Interviewer: Which surface of this plant acyl carrier protein does the minibinder cover? Here are the two chains.

Target: MQAARNAIRLLRSFPPPPPAALVWVPAGSRRVSSQASAAAVLLEKQEVTDRVLDLLRSCPFIDPSKVSPTANFKNDLQLDMLDNVQVMVAVEEEFAVEIPNSEADKISSAAHLIDYIAAHPQAK

Starting binder: QNFKYILKEFVYRLVYRNVDDDEEREIIINYLMDLVDEFAEENPGDISKDEMYEIMKFFVKEFKRLLQ

Folding the sequences together gives this model.
């Protein structure tokens, strides 16, 4: 039974390893505008908002009529600890990120979640 | 090991809220409870809140994998 040992190693090994994929570019092709590349780093906030709201409405333990860009997870959506962990897993899968507990503790509303993801350089 | 009790309650709640069939519940619970027991054996001391959060995420992900 290696599954529990693998889980222990993952828990003891924060943060994730850096990505290893690198692509070189020949020096003679340097005419590319760098300002356009910087604009492609972060997701657009309205896109994050739309995806977060759709994700929350898709959760079977969430009343979709209570979902809004400012909804409080405990007070408006009535999420308990199990629900919060399930939402965080769904968010990590949707945006291809890992959210450590130190950040998850600060995320108490849809607005906080949207701001966190929109500022995340690795979110996809 | 108070965290073992907490994890077992978490697994029961996770399975019962998301699976209606009693036979399917029993299969999934038996598997996940074996994982809780193995985790507790590998970690005889206390675990931190951050570690508890990460293992809870692991159990949610493993549960979702079993339903696919």
């Amino acid at each position: 039974m290696q599954a529990a040992r693998n889980a222990i190693r993952l828990l003891r090994s924060f943060p994730p390893p850096p990505p290893a994929a690198l692509v070189w570019v020949p020096a003679g092709s340097r005419r590319v505008s760098s300002q356009a590349s910087a604009a492609a780093v972060l997701l657009e906030k309205q896109e994050v908002t739309d995806r977060v709201l759709d994700l929350l409405r898709s959760c079977p333990f969430i009343d979709p009529s209570k979902v809004s860009p400012t909804a409080n997870f405990k007070n408006d959506l009535q999420l308990d600890m199990l629900d919060n962990v399930q939402v965080m897993v769904a968010v990590e899968e949707e945006f291809a990120v890992e959210i450590p507990n130190s950040e998850a503790d600060k995320i108490s509303s849809a607005a906080h979640l949207i701001d966190y993801i929109a500022a995340h350089p690795q979110a996809k | 090991q108070n965290f073992k009790y907490i994890l077992k309650e978490f697994v029961y709640r996770l399975v019962y809220r998301n699976v209606d069939d009693d036979e399917e519940r029993e299969i999934i619970i038996n598997y996940l409870m074996d994982l809780v027991d193995e985790f507790a054996e590998e970690n005889p001391g206390d675990i931190s809140k951050d570690e508890m959060y990460e293992i809870m995420k692991f159990f949610v992900k493993e549960f979702k994998r079993l339903l696919q």

Designer: Mainly a helix where the target's nonpolar Met81, Leu82, Val85 and Val89 lie between acidic groups, Asp80 and Asp83 at one end, Glu92 and Glu93 at the other. The binder's first and third helices cover it and reach the neighbouring stretch from Ile99 to Ala104. All structures and changes in binding here are computed, and none is measured.

Interviewer: What happens with L35S in the binder's second helix and K49G in its third?

Designer: The pair ranks worse than the starting design. Position 35 has no stable target contact with either residue, and position 49 only grazes target Asn101. The pose shifts, but these contacts don't explain the loss.

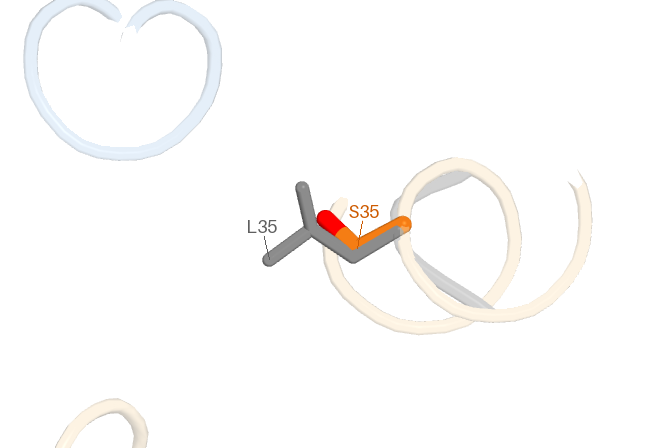
L35S with no target residue near enough to draw; in the close-ups, old side chains are gray, new ones orange and target residues blue. Here and below, any dashes link polar atoms that lie close in one sampled model; the text follows the consensus of the predictions, so the two can differ.

Interviewer: And E38K, in the second helix, with K49Q?

Designer: That ranks about the same, so the starting design remains the current lead. Glu38 has no lasting contact, and lysine just brushes target Pro17. Gln49 skims target Asn101 as Lys49 does. Such marginal contacts probably leave little to gain or lose.

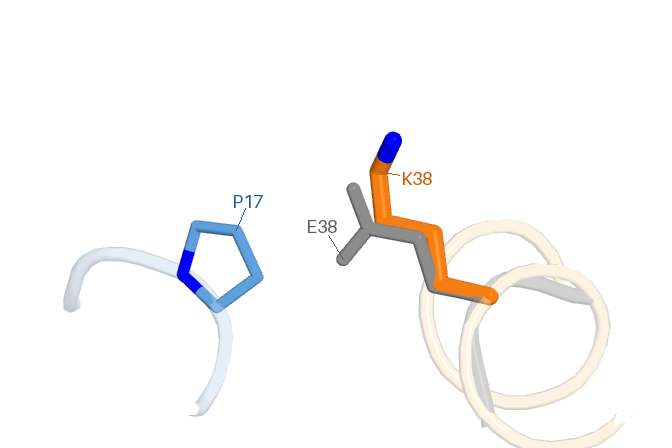
E38K beside target Pro17.

Interviewer: What about Y53F, in the third helix?

Designer: Predicted binding is essentially unchanged, and the edit isn't kept. Binder Tyr53 lies against target Pro100, Asn101 and Ala104 and hydrogen-bonds to the Ile99 backbone. Phenylalanine gives up that bond but, in a shifted pose, keeps the other contacts and adds target Met88. The hydroxyl appears dispensable while the ring stays.

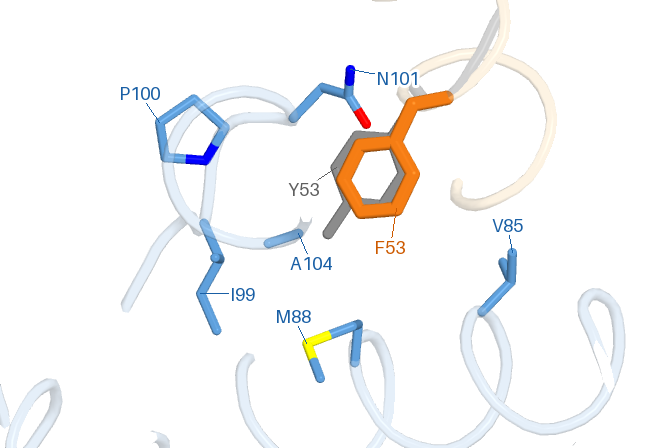
Y53F among target Val85, Met88, Ile99, Pro100, Asn101 and Ala104.

Interviewer: How does Y53H fare, together with E42D in the second helix?

Designer: It underperforms by a wide margin in silico. Histidine touches and hydrogen-bonds to target Asn101, but loses Ile99, Pro100 and Ala104 as the pose moves. Position 42 stays clear of the target. I suspect the smaller, more polar ring, though the edits aren't separated.

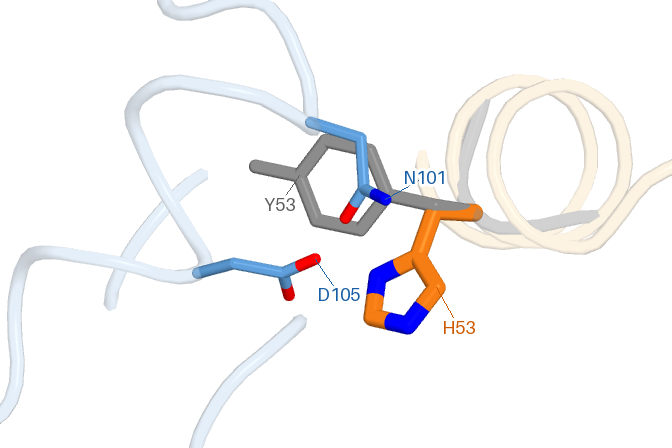
Y53H near target Asn101 and Asp105.

Interviewer: What do F10V and N18L do in the first helix?

Designer: The design is predicted to bind worse. Binder Phe10 rests on target Leu82 and Val85, whereas valine hardly reaches Leu82. Leu18 loses asparagine's faint contact with target Gln86. In the shifted pose, binder Arg13 and Arg17 gain polar links, but Arg17 leaves target Leu82. Valine may be too short for this nonpolar patch.

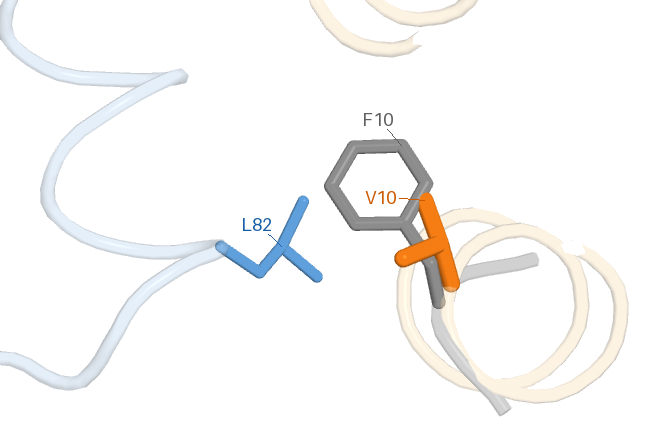
F10V beside target Leu82.

Interviewer: And Y53Q alone?

Designer: It ranks far worse. Of tyrosine's target partners, glutamine retains only Asn101. The binder shifts, and its Phe10 comes off target Val85 while its Leu14 and Arg17 come off Leu82. New polar links to target Asp83, Gln86 and Asn101 apparently can't compensate. The ring seems to help seat the whole interface.

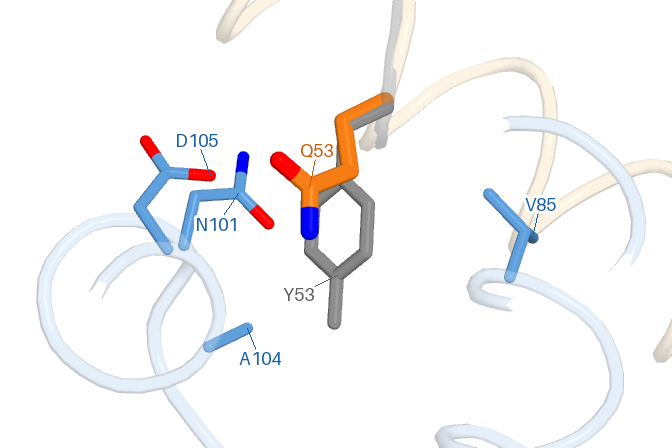
Y53Q with target Val85, Asn101, Ala104 and Asp105.

Interviewer: What follows from L14M in the first helix and D50M in the third?

Designer: Together they underperform in silico. Binder Leu14 contacts target Leu82 and Gln86, while methionine merely grazes Gln86. Met50 still touches target Asn101 but lacks aspartate's hydrogen bond to it. The pose shifts, with binder Ile27 gaining target Ala4 and binder Arg17 losing Leu82. Either edit could be responsible.

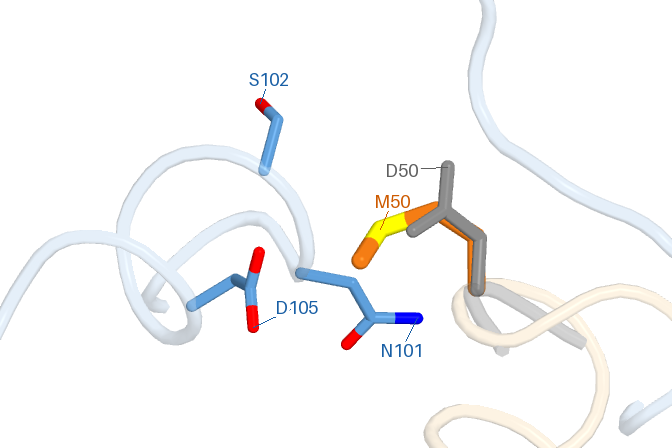
D50M near target Asn101, Ser102 and Asp105.

Interviewer: How about D50L by itself?

Designer: Predicted binding is worse. Leucine can't hydrogen-bond to target Asn101 and scarcely touches it, and binder Tyr53 slips off target Pro100 as the pose changes. With the methionine result, this suggests that position 50 benefits from a polar partner for the asparagine's amide.

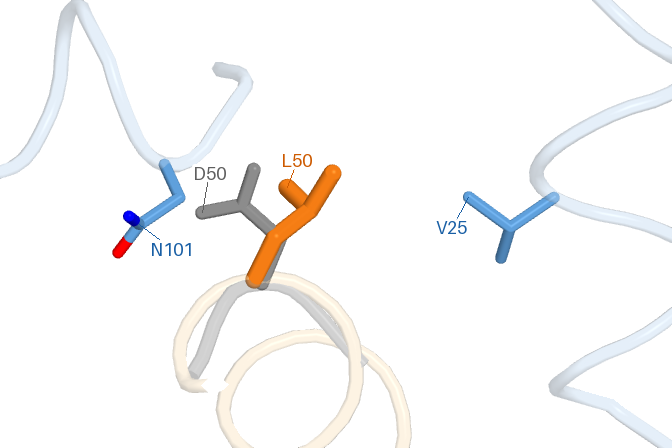
D50L with target Val25 and Asn101.

Interviewer: And L14Y with N43L, in the loop after the second helix?

Designer: This version ranks worse. Binder Tyr14 keeps target Gln86 but loses Leu82. Binder Arg17 also leaves Leu82 in the shifted pose, gaining a hydrogen bond to Gln86. Leu43 brushes target Arg12, where asparagine has no regular partner. Leucine may fit position 14 better, though neither replacement comes alone.

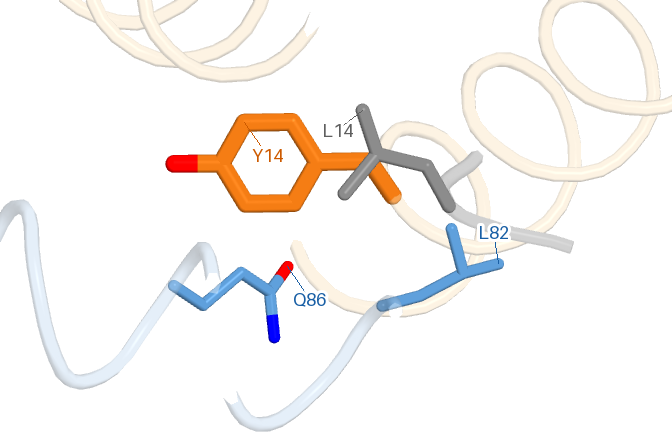
L14Y beside target Leu82 and Gln86.

Interviewer: What about K49G with K61R, both in the third helix?

Designer: They outperform the starting design in silico, giving a new current lead. Arg61 keeps lysine's salt bridge to target Glu92 but drops its contact with Val89, and Gly49 still grazes target Asn101. The pose shifts: binder Phe10 gains target Met81, while the binder's Arg13, Tyr53 and Met56 lose, respectively, target Leu82, the Ile99 hydrogen bond and Val85. Arginine suits an acidic surface, but the contacts don't explain the gain, and neither edit is isolated.

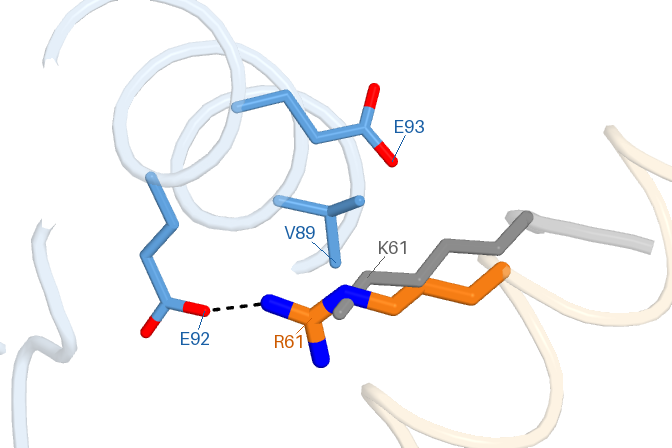
K61R with target Val89, Glu92 and Glu93.

Interviewer: With those carried forward, what does N18Y do?

Designer: It is predicted to bind better and becomes the current lead. Binder Asn18 only skims target Gln86, whereas tyrosine hydrogen-bonds to it and lies against target Pro60. As the pose adjusts, binder Arg13 gains target Leu82 and Asp83, and binder Arg17 gains Phe61 but loses Asp80. The binder's Phe10 and Leu14 leave Met81 and Leu82, respectively. Tyrosine probably helps by offering both a ring for the proline and a hydroxyl for the amide.

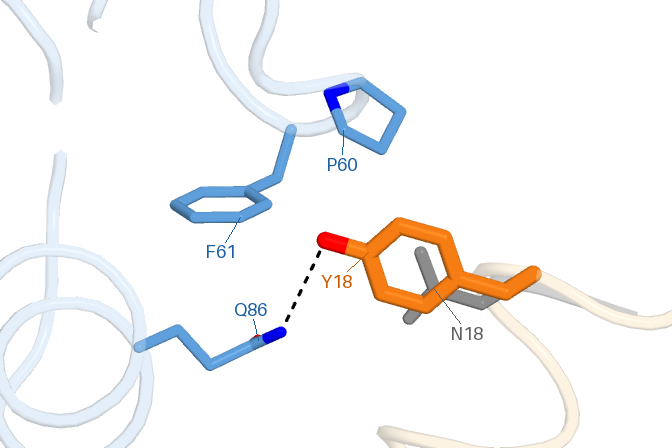
N18Y with target Pro60, Phe61 and Gln86.

Interviewer: How do E51Q and Y53L compare, in the third helix?

Designer: They rank far worse than the current lead. There, binder Tyr53 again has its hydrogen bond to target Ile99, along with Pro100, Asn101 and Ala104. Leucine keeps only Asn101. Gln51 loses just a faint contact with target Leu22, so position 53 is the likelier cause. Being nonpolar seems insufficient without the broad ring.

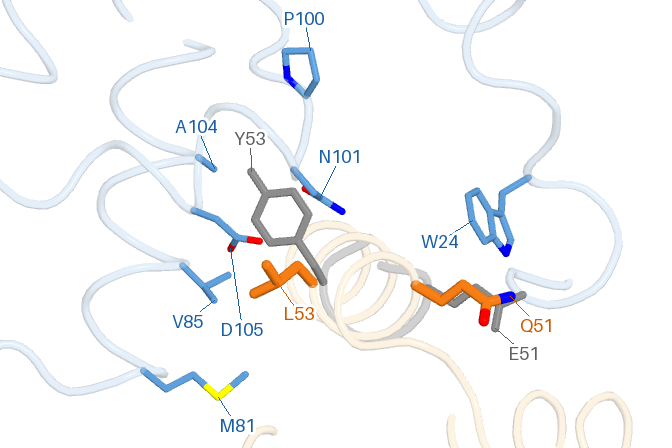
Y53L and E51Q with target Trp24, Met81, Val85, Pro100, Asn101, Ala104 and Asp105.

Interviewer: And R17V, in the first helix, with Y53N?

Designer: Binding is predicted to be far worse. Binder Arg17 touches target Pro60 and Phe61, forms a salt bridge with Asp83 and hydrogen-bonds to Gln86. Valine keeps only Pro60, and Asn53 only target Asn101. The binder adopts a different pose. Both edits strip contacts, so the blame can't be divided.

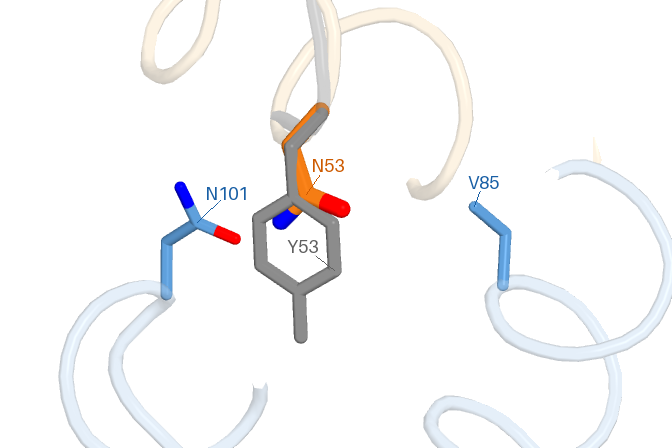
Y53N near target Val85 and Asn101.

Interviewer: What is the effect of E38I?

Designer: It underperforms the current lead in silico. Isoleucine adds a contact with target Ile8 where glutamate has none, but the pose shifts, parting binder Val60 from target Gln86 and binder Leu66 from target Leu11. A new nonpolar contact at the edge may draw the binder out of a better arrangement.

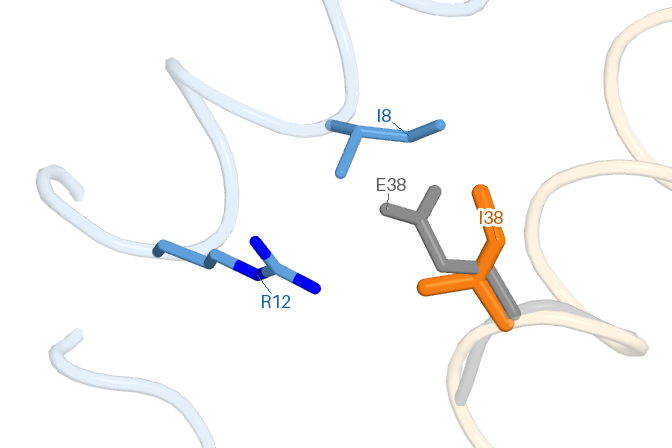
E38I near target Ile8 and Arg12.

Interviewer: What about E54W and R65A, in the third helix?

Designer: That combination ranks far worse. Binder Glu54 hardly meets target Trp24, while tryptophan settles against target Pro17. Ala65 loses arginine's light contacts with target Leu10 and Phe14. In the shifted pose, binder Ile27 gains target Met1, but the binder's Tyr31 and Leu66 both lose target Leu11. That loss might matter, though either edit could cause it.

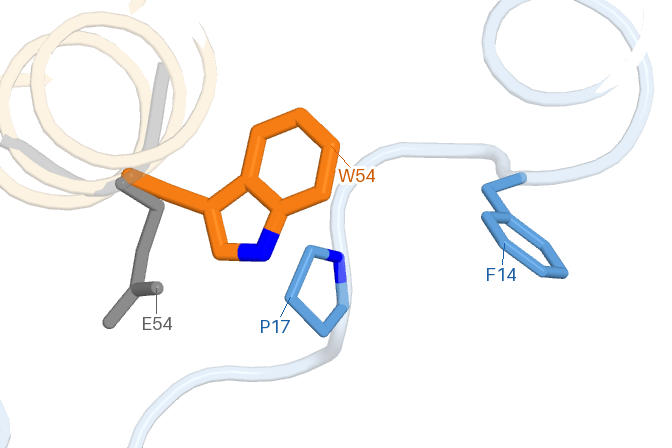
E54W with target Phe14 and Pro17.

Interviewer: And F10M in the first helix, with V60I in the third?

Designer: The pair is predicted to bind better and is kept. Met10 holds target Leu82 but gives up phenylalanine's contact with Val85. Ile60, one carbon larger than valine, keeps target Gln86 and Val89 and adds Val85. Binder Tyr53 also gains Val85, and binder Glu9 gains Leu82. Nonpolar packing plausibly improves, although neither edit can be credited alone.

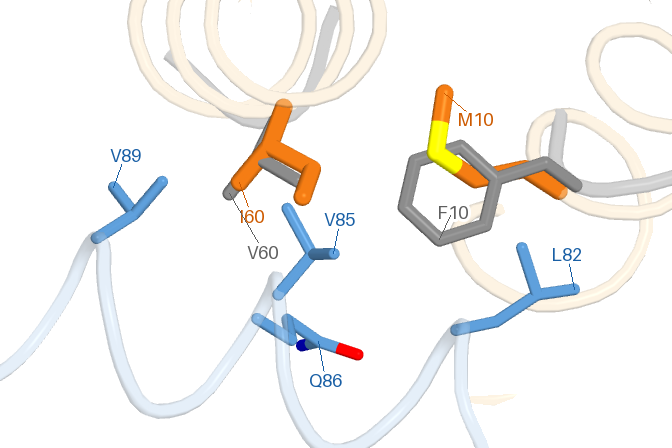
V60I and F10M with target Leu82, Val85, Gln86 and Val89.

Interviewer: Which design comes out best overall?

Designer: That one, carrying F10M, N18Y, K49G, V60I and K61R. It ranks far better than the start, and its interface is predicted with confidence.

Final binder: QNFKYILKEMVYRLVYRYVDDDEEREIIINYLMDLVDEFAEENPGDISGDEMYEIMKFFIREFKRLLQ

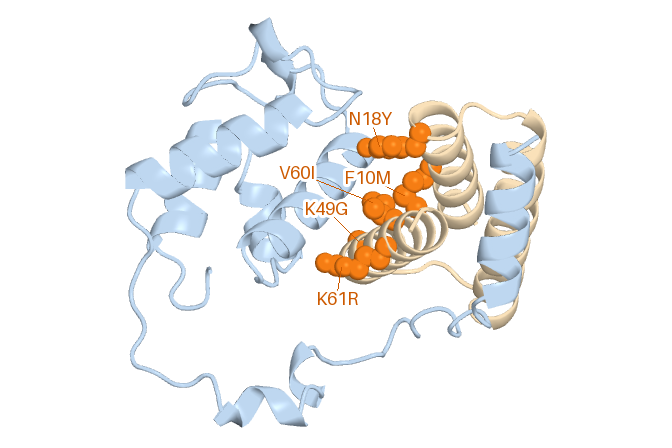
The final complex, with the target pale blue, the binder pale orange and side chains that differ from the start as orange spheres.

Interviewer: So what does this target want from a binder?

Designer: The predictions favor a six-membered aromatic ring at binder position 53, spanning target Pro100 to Ala104, and aspartate at 50 facing Asn101. They favor tyrosine at 18, reaching target Pro60 and Gln86. The target's nonpolar strip from Met81 to Val89 is covered by binder Met10, Met56 and Ile60, with Leu14 alongside at Gln86.

Positive charges flank that strip in the best model: binder Arg13 and Arg17 meet the target's Asp80 and Asp83 end, while Lys57, Arg61 and Lys64 meet its Glu92 and Glu93 end. Most of these roles are inferred from contacts rather than isolated edits.

The predictions argue against smaller or non-aromatic residues at 53, nonpolar ones at 50 and isoleucine at 38. Less firmly, they discourage valine at 10 or 17, replacing Leu14, and edge contacts that cost the binder its hold on target Leu11.